Nanobody variants against a bacterial endoribonuclease L-PSP family protein

A tryptophan near the end of a helix is the most distinctive residue of this site on the target, a bacterial protein of the endoribonuclease L-PSP family. The rest of the site comes mostly from that helix, a neighboring one and the adjoining loops. All structures and binding effects described here are computed, and none has been measured.

Target sequence: MQKIDRVPSGHAGRSRSCAYADLIWTVATSPDTSLDIAGQTHQALNSLSASLAGLGSDHSRMLSALILLADMRDKPLVDEIWAQWIGDDPQHWPQRACYGVDLGGKLLIEIIVTAVLGSADGA

Starting nanobody: EVQLVESGGGLVQPGRSLTLSCAASGFTSSAYSMGWYRQAPGKQRELVAAIIGKGIFYADSVKGRFTISRDNAKNSIYLQMNSLRPEDTALYYCAAYDLAEDKYYWGQGTQVTVSS

Predicted complex (target, then binder):
Amino acid sequence: MQKIDRVPSGHAGRSRSCAYADLIWTVATSPDTSLDIAGQTHQALNSLSASLAGLGSDHSRMLSALILLADMRDKPLVDEIWAQWIGDDPQHWPQRACYGVDLGGKLLIEIIVTAVLGSADGA
Amino acid sequence: EVQLVESGGGLVQPGRSLTLSCAASGFTSSAYSMGWYRQAPGKQRELVAAIIGKGIFYADSVKGRFTISRDNAKNSIYLQMNSLRPEDTALYYCAAYDLAEDKYYWGQGTQVTVSS
Repeated sequence: MQKIDRVPSGHAGRSRSCAYADLIWTVATSPDTSLDIAGQTHQALNSLSASLAGLGSDHSRMLSALILLADMRDKPLVDEIWAQWIGDDPQHWPQRACYGVDLGGKLLIEIIVTAVLGSADGA
Repeated sequence: EVQLVESGGGLVQPGRSLTLSCAASGFTSSAYSMGWYRQAPGKQRELVAAIIGKGIFYADSVKGRFTISRDNAKNSIYLQMNSLRPEDTALYYCAAYDLAEDKYYWGQGTQVTVSS
């Protein structure tokens, strides 16, 4: 039986990331929720990049991304930042959806990702 | 130790220009992102401009007036601020994110005041 690798979140009852076989599941938010939506989006994407890199992956290896927004009026701005971050290569683009939902507190964005292990070079 | 040192702030009249600089030191790798934030008294800190991968983000309020650039040889970023307005008055912060450490570093800020 293949082992599940788990990255701690710092919160009881949930992991920041899990990996099983060649698959990764991870969630990212902004560590500083006092920032505006552009700042929180930038921080969430940075945290996502770090989580993927720590598991031997990167943004070119994502299969799906679900973007949760506290206010859907922010979607055009978030889309602009996403486009700059994900880049121009369609072979690197995950399936993506974006929904509005109450995230609690001052949290404006949460990004849920599945990915596969490996780098852009090694696929 | 990682340090970010901002410079170039000051008091200027509306319509004038300033260039902000931020020098980063103490990073063990060049794999980090940098950007400029600002905060006016009683306001939320907002992202002004950031270099994100190969792309650049600008807040709508500064598009066409501000330009961010990066000099990797000097580990520095710059913010050229043209056609300054009173609403640009704020404390401007340089921020850097180290991917390997998953950690943010902030400068102490440089004040920009646009007043007649």

Numbering is sequential along each chain and follows no antibody scheme. In the starting model, the binder's framework residues Tyr37 and Gln44 to Leu47 lie against the target around Leu35 and Asp36. In CDR2, Ile52 rests on the target's His42 and Trp85, while Phe57 sits among the target's Ala38, Leu77, Glu80 and Ile81. CDR3 follows the target helix from Gln43 to Ala50 and reaches Arg16 on a strand. Each design is made from the best design so far and compared with it.

The first design combines G55Q in CDR2 with Y104S in CDR3, and the modelled interface deteriorates sharply. Gln55 leans on the target's Gln84, which glycine only grazed. Ser104 hydrogen bonds to the target's Gln43 but gives up the tyrosine's packing there and its bond to the target's Asn46. The backbone of binder Ile56 also loses its bond to Gln84. Either mutation could be responsible, and neither is kept.

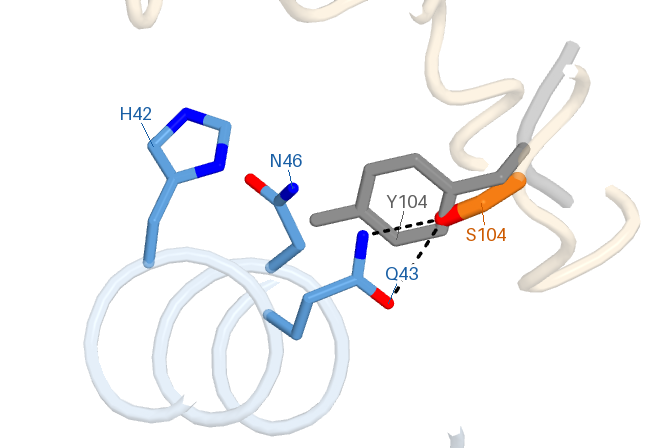
Y104S beside the target's His42, Gln43 and Asn46, with the old side chain in gray, the new one in orange and target residues in blue. Throughout, dashed lines are the polar contacts of just the one model drawn; the description keeps to bonds found in a majority of the models.

I52T, in CDR2, is predicted to impair binding severely. Isoleucine lies against the rings of the target's His42 and Trp85, whereas the smaller, more polar threonine hydrogen bonds to His42. The pose shifts, and binder Phe57 loses contact with the target's Glu80. A hydrogen bond seems a poor exchange for nonpolar bulk at this spot.

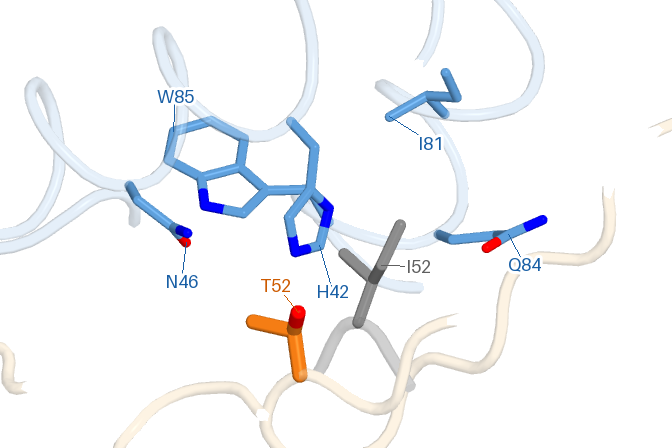
I52T with the target's His42, Ile81, Gln84 and Trp85.

With G55N alone, computed binding goes down a long way. The binder's glycine makes only glancing contact with the target's Gln84, and the asparagine variant cannot be placed reliably, so there are no new contacts to inspect. Since both replacements tried here accompany large predicted losses, CDR2 may need glycine's small size or its freedom to adopt unusual backbone angles.

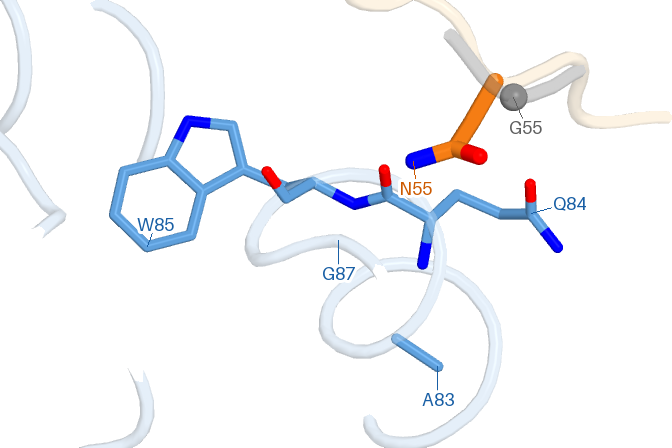
G55N laid onto the earlier design's pose, near the target's Gln84, Trp85 and Gly87.

Pairing G53N in CDR2 with D102E in CDR3 gives a predicted gain. Where glycine had no steady contact, Asn53 rests against the target's Trp85 and hydrogen bonds to its backbone. Next door, binder Lys54 gains contact with the target's His59 and a backbone bond to its Gln84. Glu102 does what aspartate did, forming a salt bridge with the target's Arg16 and touching its Ala50. Binder Ser33 gains a bond to the target's His42, while binder Tyr97 loses one to the backbone of target Asn46. The new contacts cluster in CDR2, but this comparison cannot divide the credit. Both mutations are carried forward in the new best design so far.

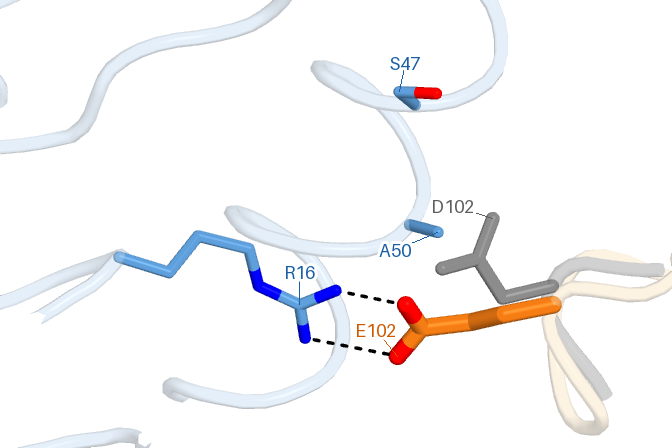
D102E with the target's Arg16, Ser47 and Ala50.

Y104E follows in CDR3, and the modelled interface improves. The tyrosine lay against the target's Pro31 and Gln43 and bonded to its Asn46, while glutamate simply hydrogen bonds to Gln43. In CDR1, binder Tyr32 picks up bonds to the target's Ser49 and Trp85, although binder Leu47 and Ile52 shed a little packing. Removing the ring may let the nanobody settle differently. Serine also bonded to Gln43, in a design that fared badly with G55Q present, so that bond alone guarantees nothing. Glu104 joins Asn53 and Glu102 in the best design so far.

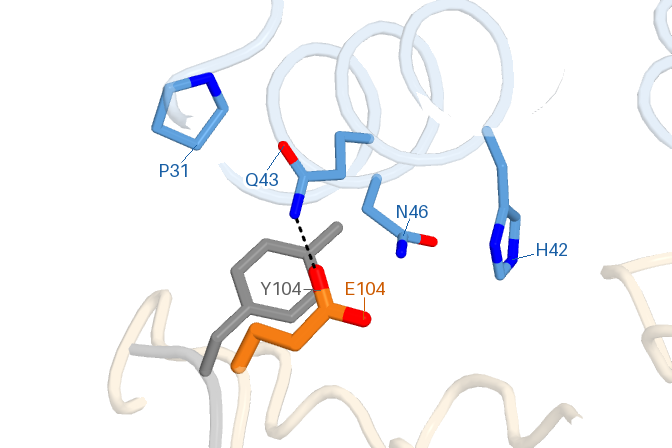
Y104E with the target's Pro31, His42, Gln43 and Asn46.

The design carrying S33D in CDR1 is expected to be a much weaker binder. Serine hydrogen bonds to the target's His42 and Asn46, and with aspartate no dependable complex emerges. A small hydroxyl can both donate and accept hydrogen bonds. A carboxylate is larger, only accepts them and is costly to bury, which probably suits this position poorly.

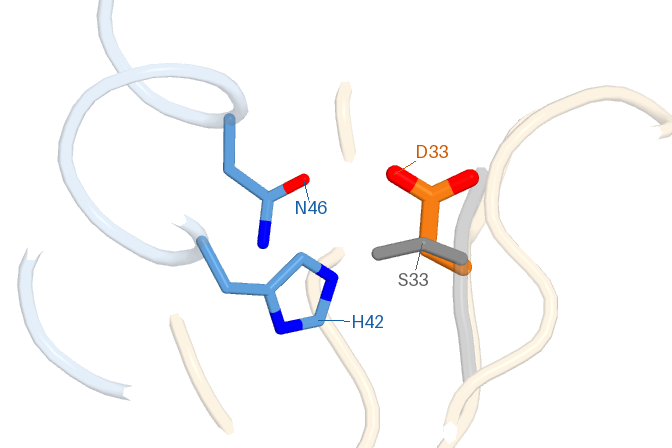
S33D superimposed on the earlier design's pose, beside the target's His42 and Asn46.

I56L in CDR2 leaves computed binding about level. Both residues bond to the target's Gln84 through their own backbone, so rearranging the side chain's branches plausibly matters little. Binder Ile52 gains a contact with Gln84 to no evident benefit, and the best design so far keeps Ile56.

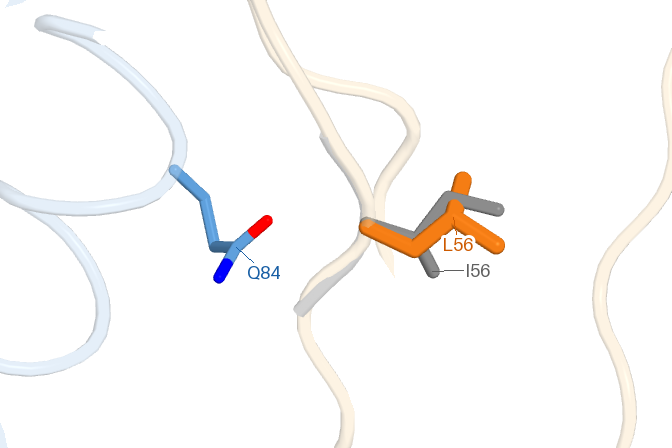
I56L next to the target's Gln84.

For I52L, the prediction is essentially unchanged binding. Leucine touches the target's Ile81 and Gln84 in place of His42 and Trp85. The binder's own Ala50 now meets His42, and its Tyr32 loses the bonds to the target's Ser49 and Trp85. Set beside the threonine result, this suggests that position 52 needs a sizeable hydrophobic side chain but allows some choice of shape. Isoleucine stays.

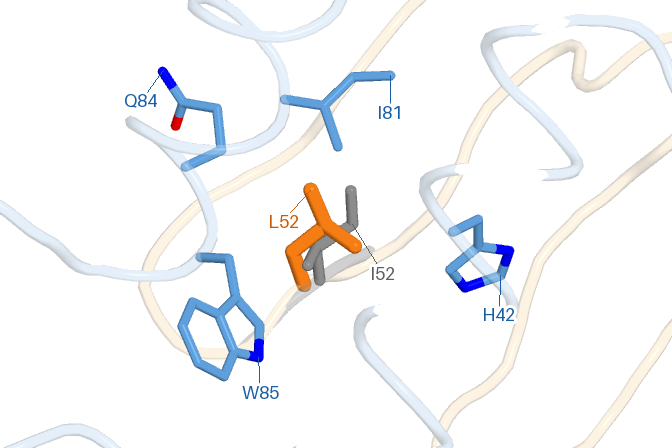
I52L among the target's His42, Ile81, Gln84 and Trp85.

Combining I52L with N53G brings a large predicted loss. Leu52 contacts the target's His42, Gln84 and Trp85, but Gly53 gives up the asparagine's packing and hydrogen bond at Trp85. Binder Lys54 also lets go of the target's His59, Trp85 and the Gln84 backbone. Because I52L alone was neutral, the loss points to position 53. Asparagine appears both to grip the end of the target helix and to hold its own neighbor in place.

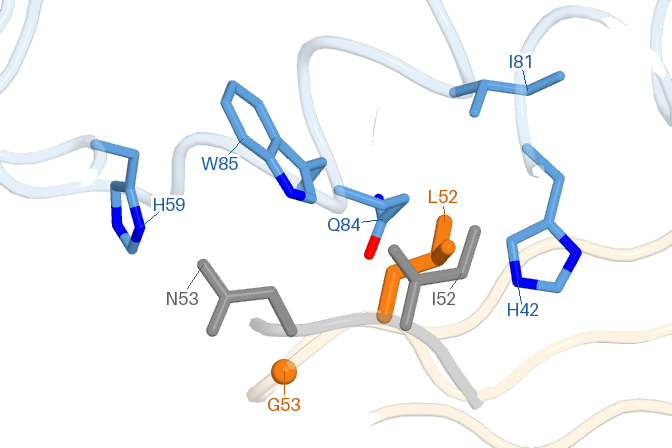
I52L and N53G with the target's His42, His59, Gln84 and Trp85.

K54N in CDR2 is predicted to make little difference. Lysine spreads across the target's His59, Trp85, Ile86 and Gly87. The shorter asparagine retains only the Gly87 part of that packing, but it adds a bond to the Trp85 backbone and preserves the backbone pairing with the target's Gln84. Either the new bond compensates, or the backbone does most of the work here. The mutation is not adopted.

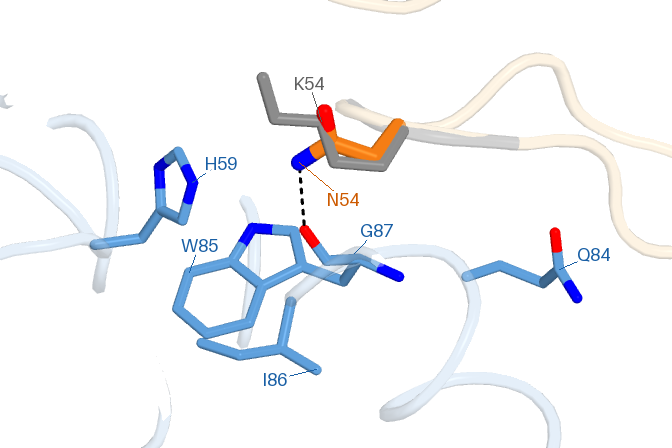
K54N with the target's His59 and Gln84 to Gly87.

When F57Q in CDR2 is made together with L99Y in CDR3, computed binding drops steeply. Phe57 had filled the largely nonpolar patch formed by the target's Ala38, Leu77, Glu80 and Ile81, and Leu99 had covered the target's Ser49, Ala50 and Ala53. The variant has no trustworthy placement. Glutamine may be too polar for the first patch, or tyrosine too bulky for the second, and the two effects cannot be separated.

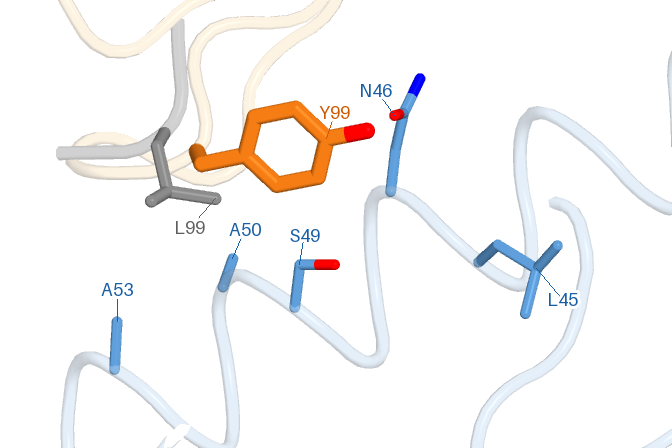
L99Y laid onto the earlier design's pose, by the target's Ser49, Ala50 and Ala53.

The I56T design is expected to bind about as well as the best design so far, which it does not replace. Threonine keeps the backbone bond to the target's Gln84, and binder Ile52 again picks up contact with that residue. The same substitution was very costly at position 52. The likely difference is that Ile52 meets the target with its side chain, while Ile56 uses its main chain.

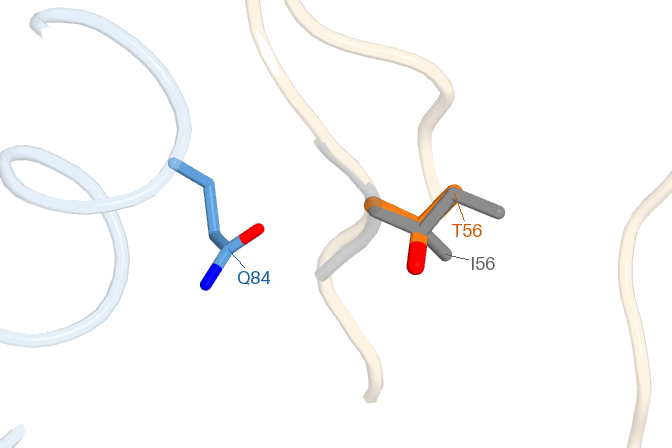
I56T next to the target's Gln84.

N53L plus E102P is predicted to impair binding greatly, and the model settles on no convincing complex. Leucine lacks the amide with which Asn53 bonds to the backbone of the target's Trp85. Proline removes the charge that pairs with the target's Arg16 and also constrains the CDR3 backbone. Either change could plausibly account for the result.

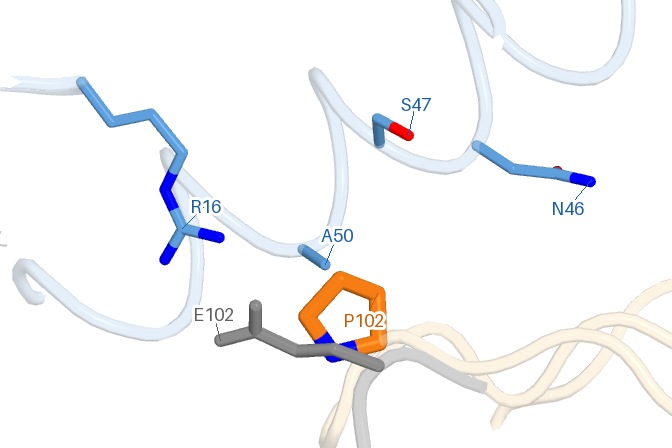
E102P placed on the earlier design's pose, near the target's Arg16, Ser47 and Ala50.

With K54R and L99V, the modelled interface deteriorates badly. Lys54 had lain over the target's His59 and Trp85 to Gly87, and Leu99 over its Ser49, Ala50 and Ala53, but the variant's position is too uncertain to show what replaces those contacts. Arginine's broad tip might fit poorly, or the shorter, beta-branched valine might fail to reach the helix. Both are guesses, though the pair shows that conservative substitutions are not automatically safe.

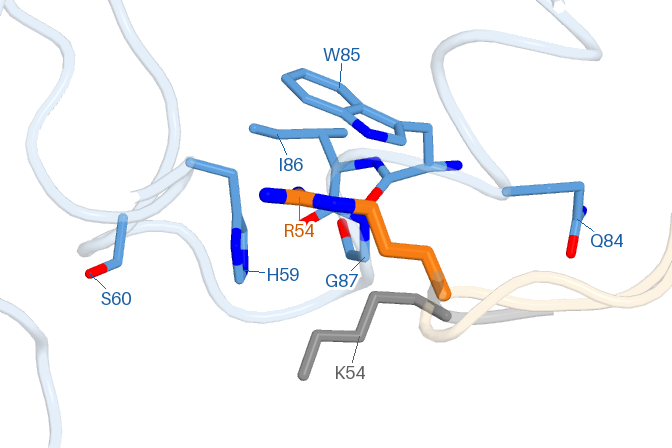
K54R overlaid on the earlier design's pose, with the target's His59, Trp85, Ile86 and Gly87.

Y97F in CDR3 produces neither a predicted gain nor a loss. Phenylalanine lies against the target's Asn46 and Ala50 just as tyrosine does. The ring appears to supply the useful contact, with the hydroxyl dispensable in this setting. The best design so far retains Tyr97.

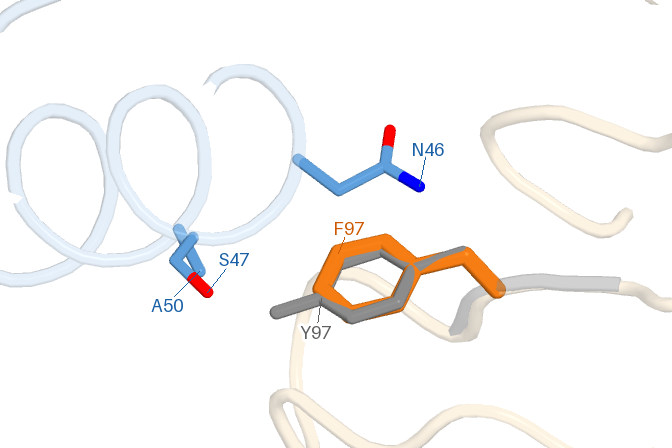
Y97F with the target's Asn46, Ser47 and Ala50.

F57D together with Y97E is expected to give a far weaker binder. Both mutations exchange an aromatic ring for a carboxylate, and no reliable binding mode is found. In the previous pose, Asp57 would face the target's nonpolar Leu77 and Ile81 and the like charge of its Glu80, while Glu97 would replace the ring covering its Asn46 and Ala50. Both designs that remove Phe57 fare very badly, although each carries another mutation that may share the blame.

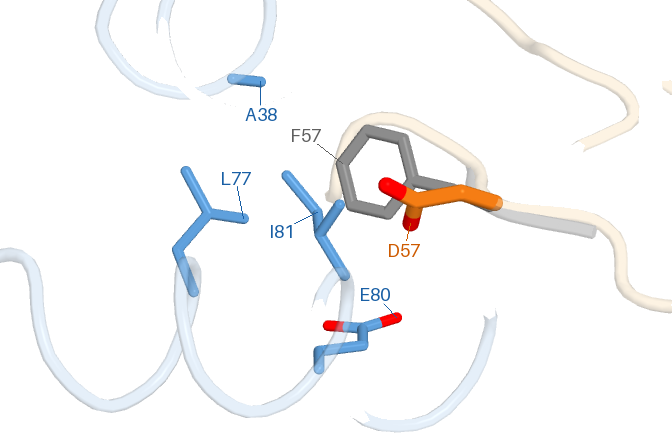
F57D laid onto the earlier design's pose, among the target's Ala38, Leu77, Glu80 and Ile81.

Y58F in CDR2 and Y97N in CDR3 together send computed binding down. Position 58 only brushes the target's Glu80 with either ring. Asn97 hydrogen bonds to the target's Gln43 and Asn46 but no longer covers its Ala50. Among the changes elsewhere, binder Tyr37 gains a bond to Gln43 and binder Tyr32 loses its bond to the target's Trp85. Losing the ring at 97 is the likelier cause, given that phenylalanine was tolerated there, but Y58F is not tested alone.

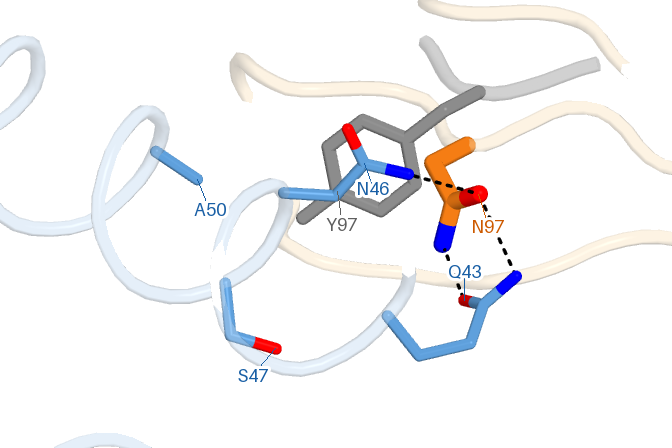
Y97N with the target's Gln43, Asn46 and Ala50.

E102D and E104Y, which restore the starting CDR3, result in a predicted loss. Asp102 keeps the salt bridge to the target's Arg16, and Tyr104 again lies on the target's Gln43 and bonds to its Asn46. Some earlier contacts return, but in CDR1, Tyr32 loses its bonds to the target's Ser49 and Trp85, and Ser33 loses its bond to Asn46. Undoing Y104E could explain the whole result, so it does not establish a preference between the two acids at 102.

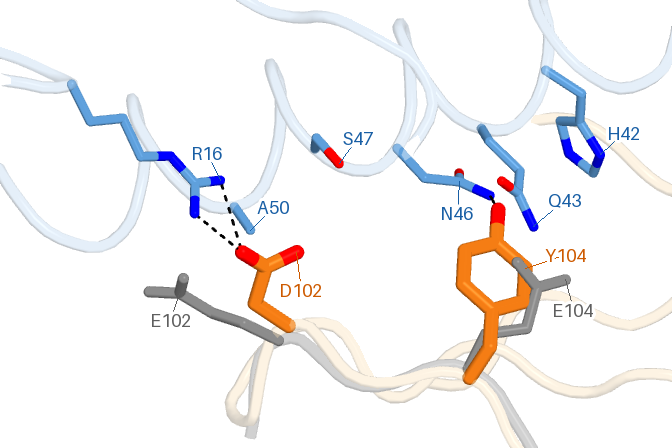
E102D and E104Y with the target's Arg16, Gln43, Asn46 and Ala50.

After Y32T in CDR1, computed binding holds roughly steady. Threonine makes no lasting contact, so the tyrosine's bonds to the target's Ser49 and Trp85 vanish, while binder Leu47 and Ile52 regain contact with the target's Gly39 and Gln84, respectively. This argues against crediting the Tyr32 bonds for the advantage of Glu104, which the contacts leave partly unexplained. The mutation is not carried forward.

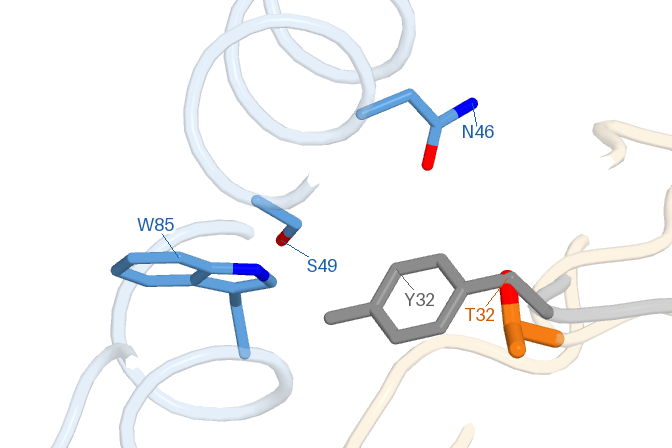
Y32T with the target's Asn46, Ser49 and Trp85.

The best design overall carries G53N, D102E and Y104E. Its interface is modelled with confidence, and it is expected to be a much stronger binder than the starting nanobody.

Final sequence: EVQLVESGGGLVQPGRSLTLSCAASGFTSSAYSMGWYRQAPGKQRELVAAIINKGIFYADSVKGRFTISRDNAKNSIYLQMNSLRPEDTALYYCAAYDLAEEKEYWGQGTQVTVSS

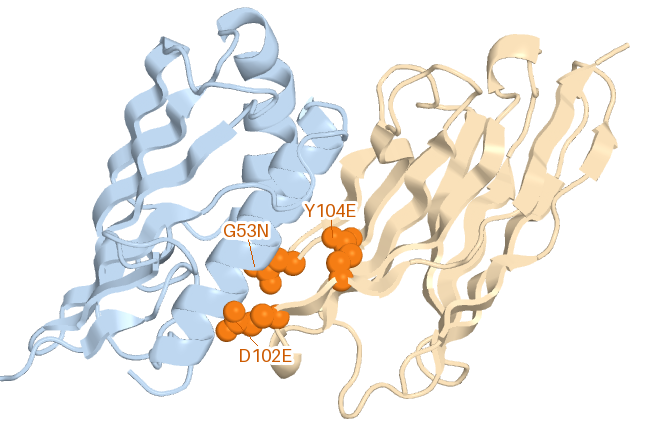
The whole final complex, with the target in pale blue, the binder in pale orange and the side chains that differ from the start as orange spheres.

Against this target, the predictions favor a CDR2 that fits closely around the target's Gln84 and Trp85. On the binder, that means isoleucine or leucine at 52, asparagine at 53 to bond to the target backbone, and glycine at 55. Phenylalanine at 57 and leucine at 99 look worth keeping over their largely nonpolar patches, though the evidence comes only from paired mutations. Along the helix bearing the target's His42 and Asn46, the models favor serine at binder position 33, probably an aromatic ring at 97, and glutamate over tyrosine at 104. Either acid at 102 pairs with the target's Arg16. The framework contacts around the target's Leu35 and Asp36 persist in the final model but are never tested by mutation.

There is room for variation at binder position 56, and threonine at 32 or asparagine at 54 carries little predicted cost. The predictions disfavor a small polar residue at 52, a negative charge at 33, a return to glycine at 53 and an added side chain at 55. They also suggest caution about trading nonpolar packing at 52, 57 or 97 for polar groups, even where the model shows new hydrogen bonds.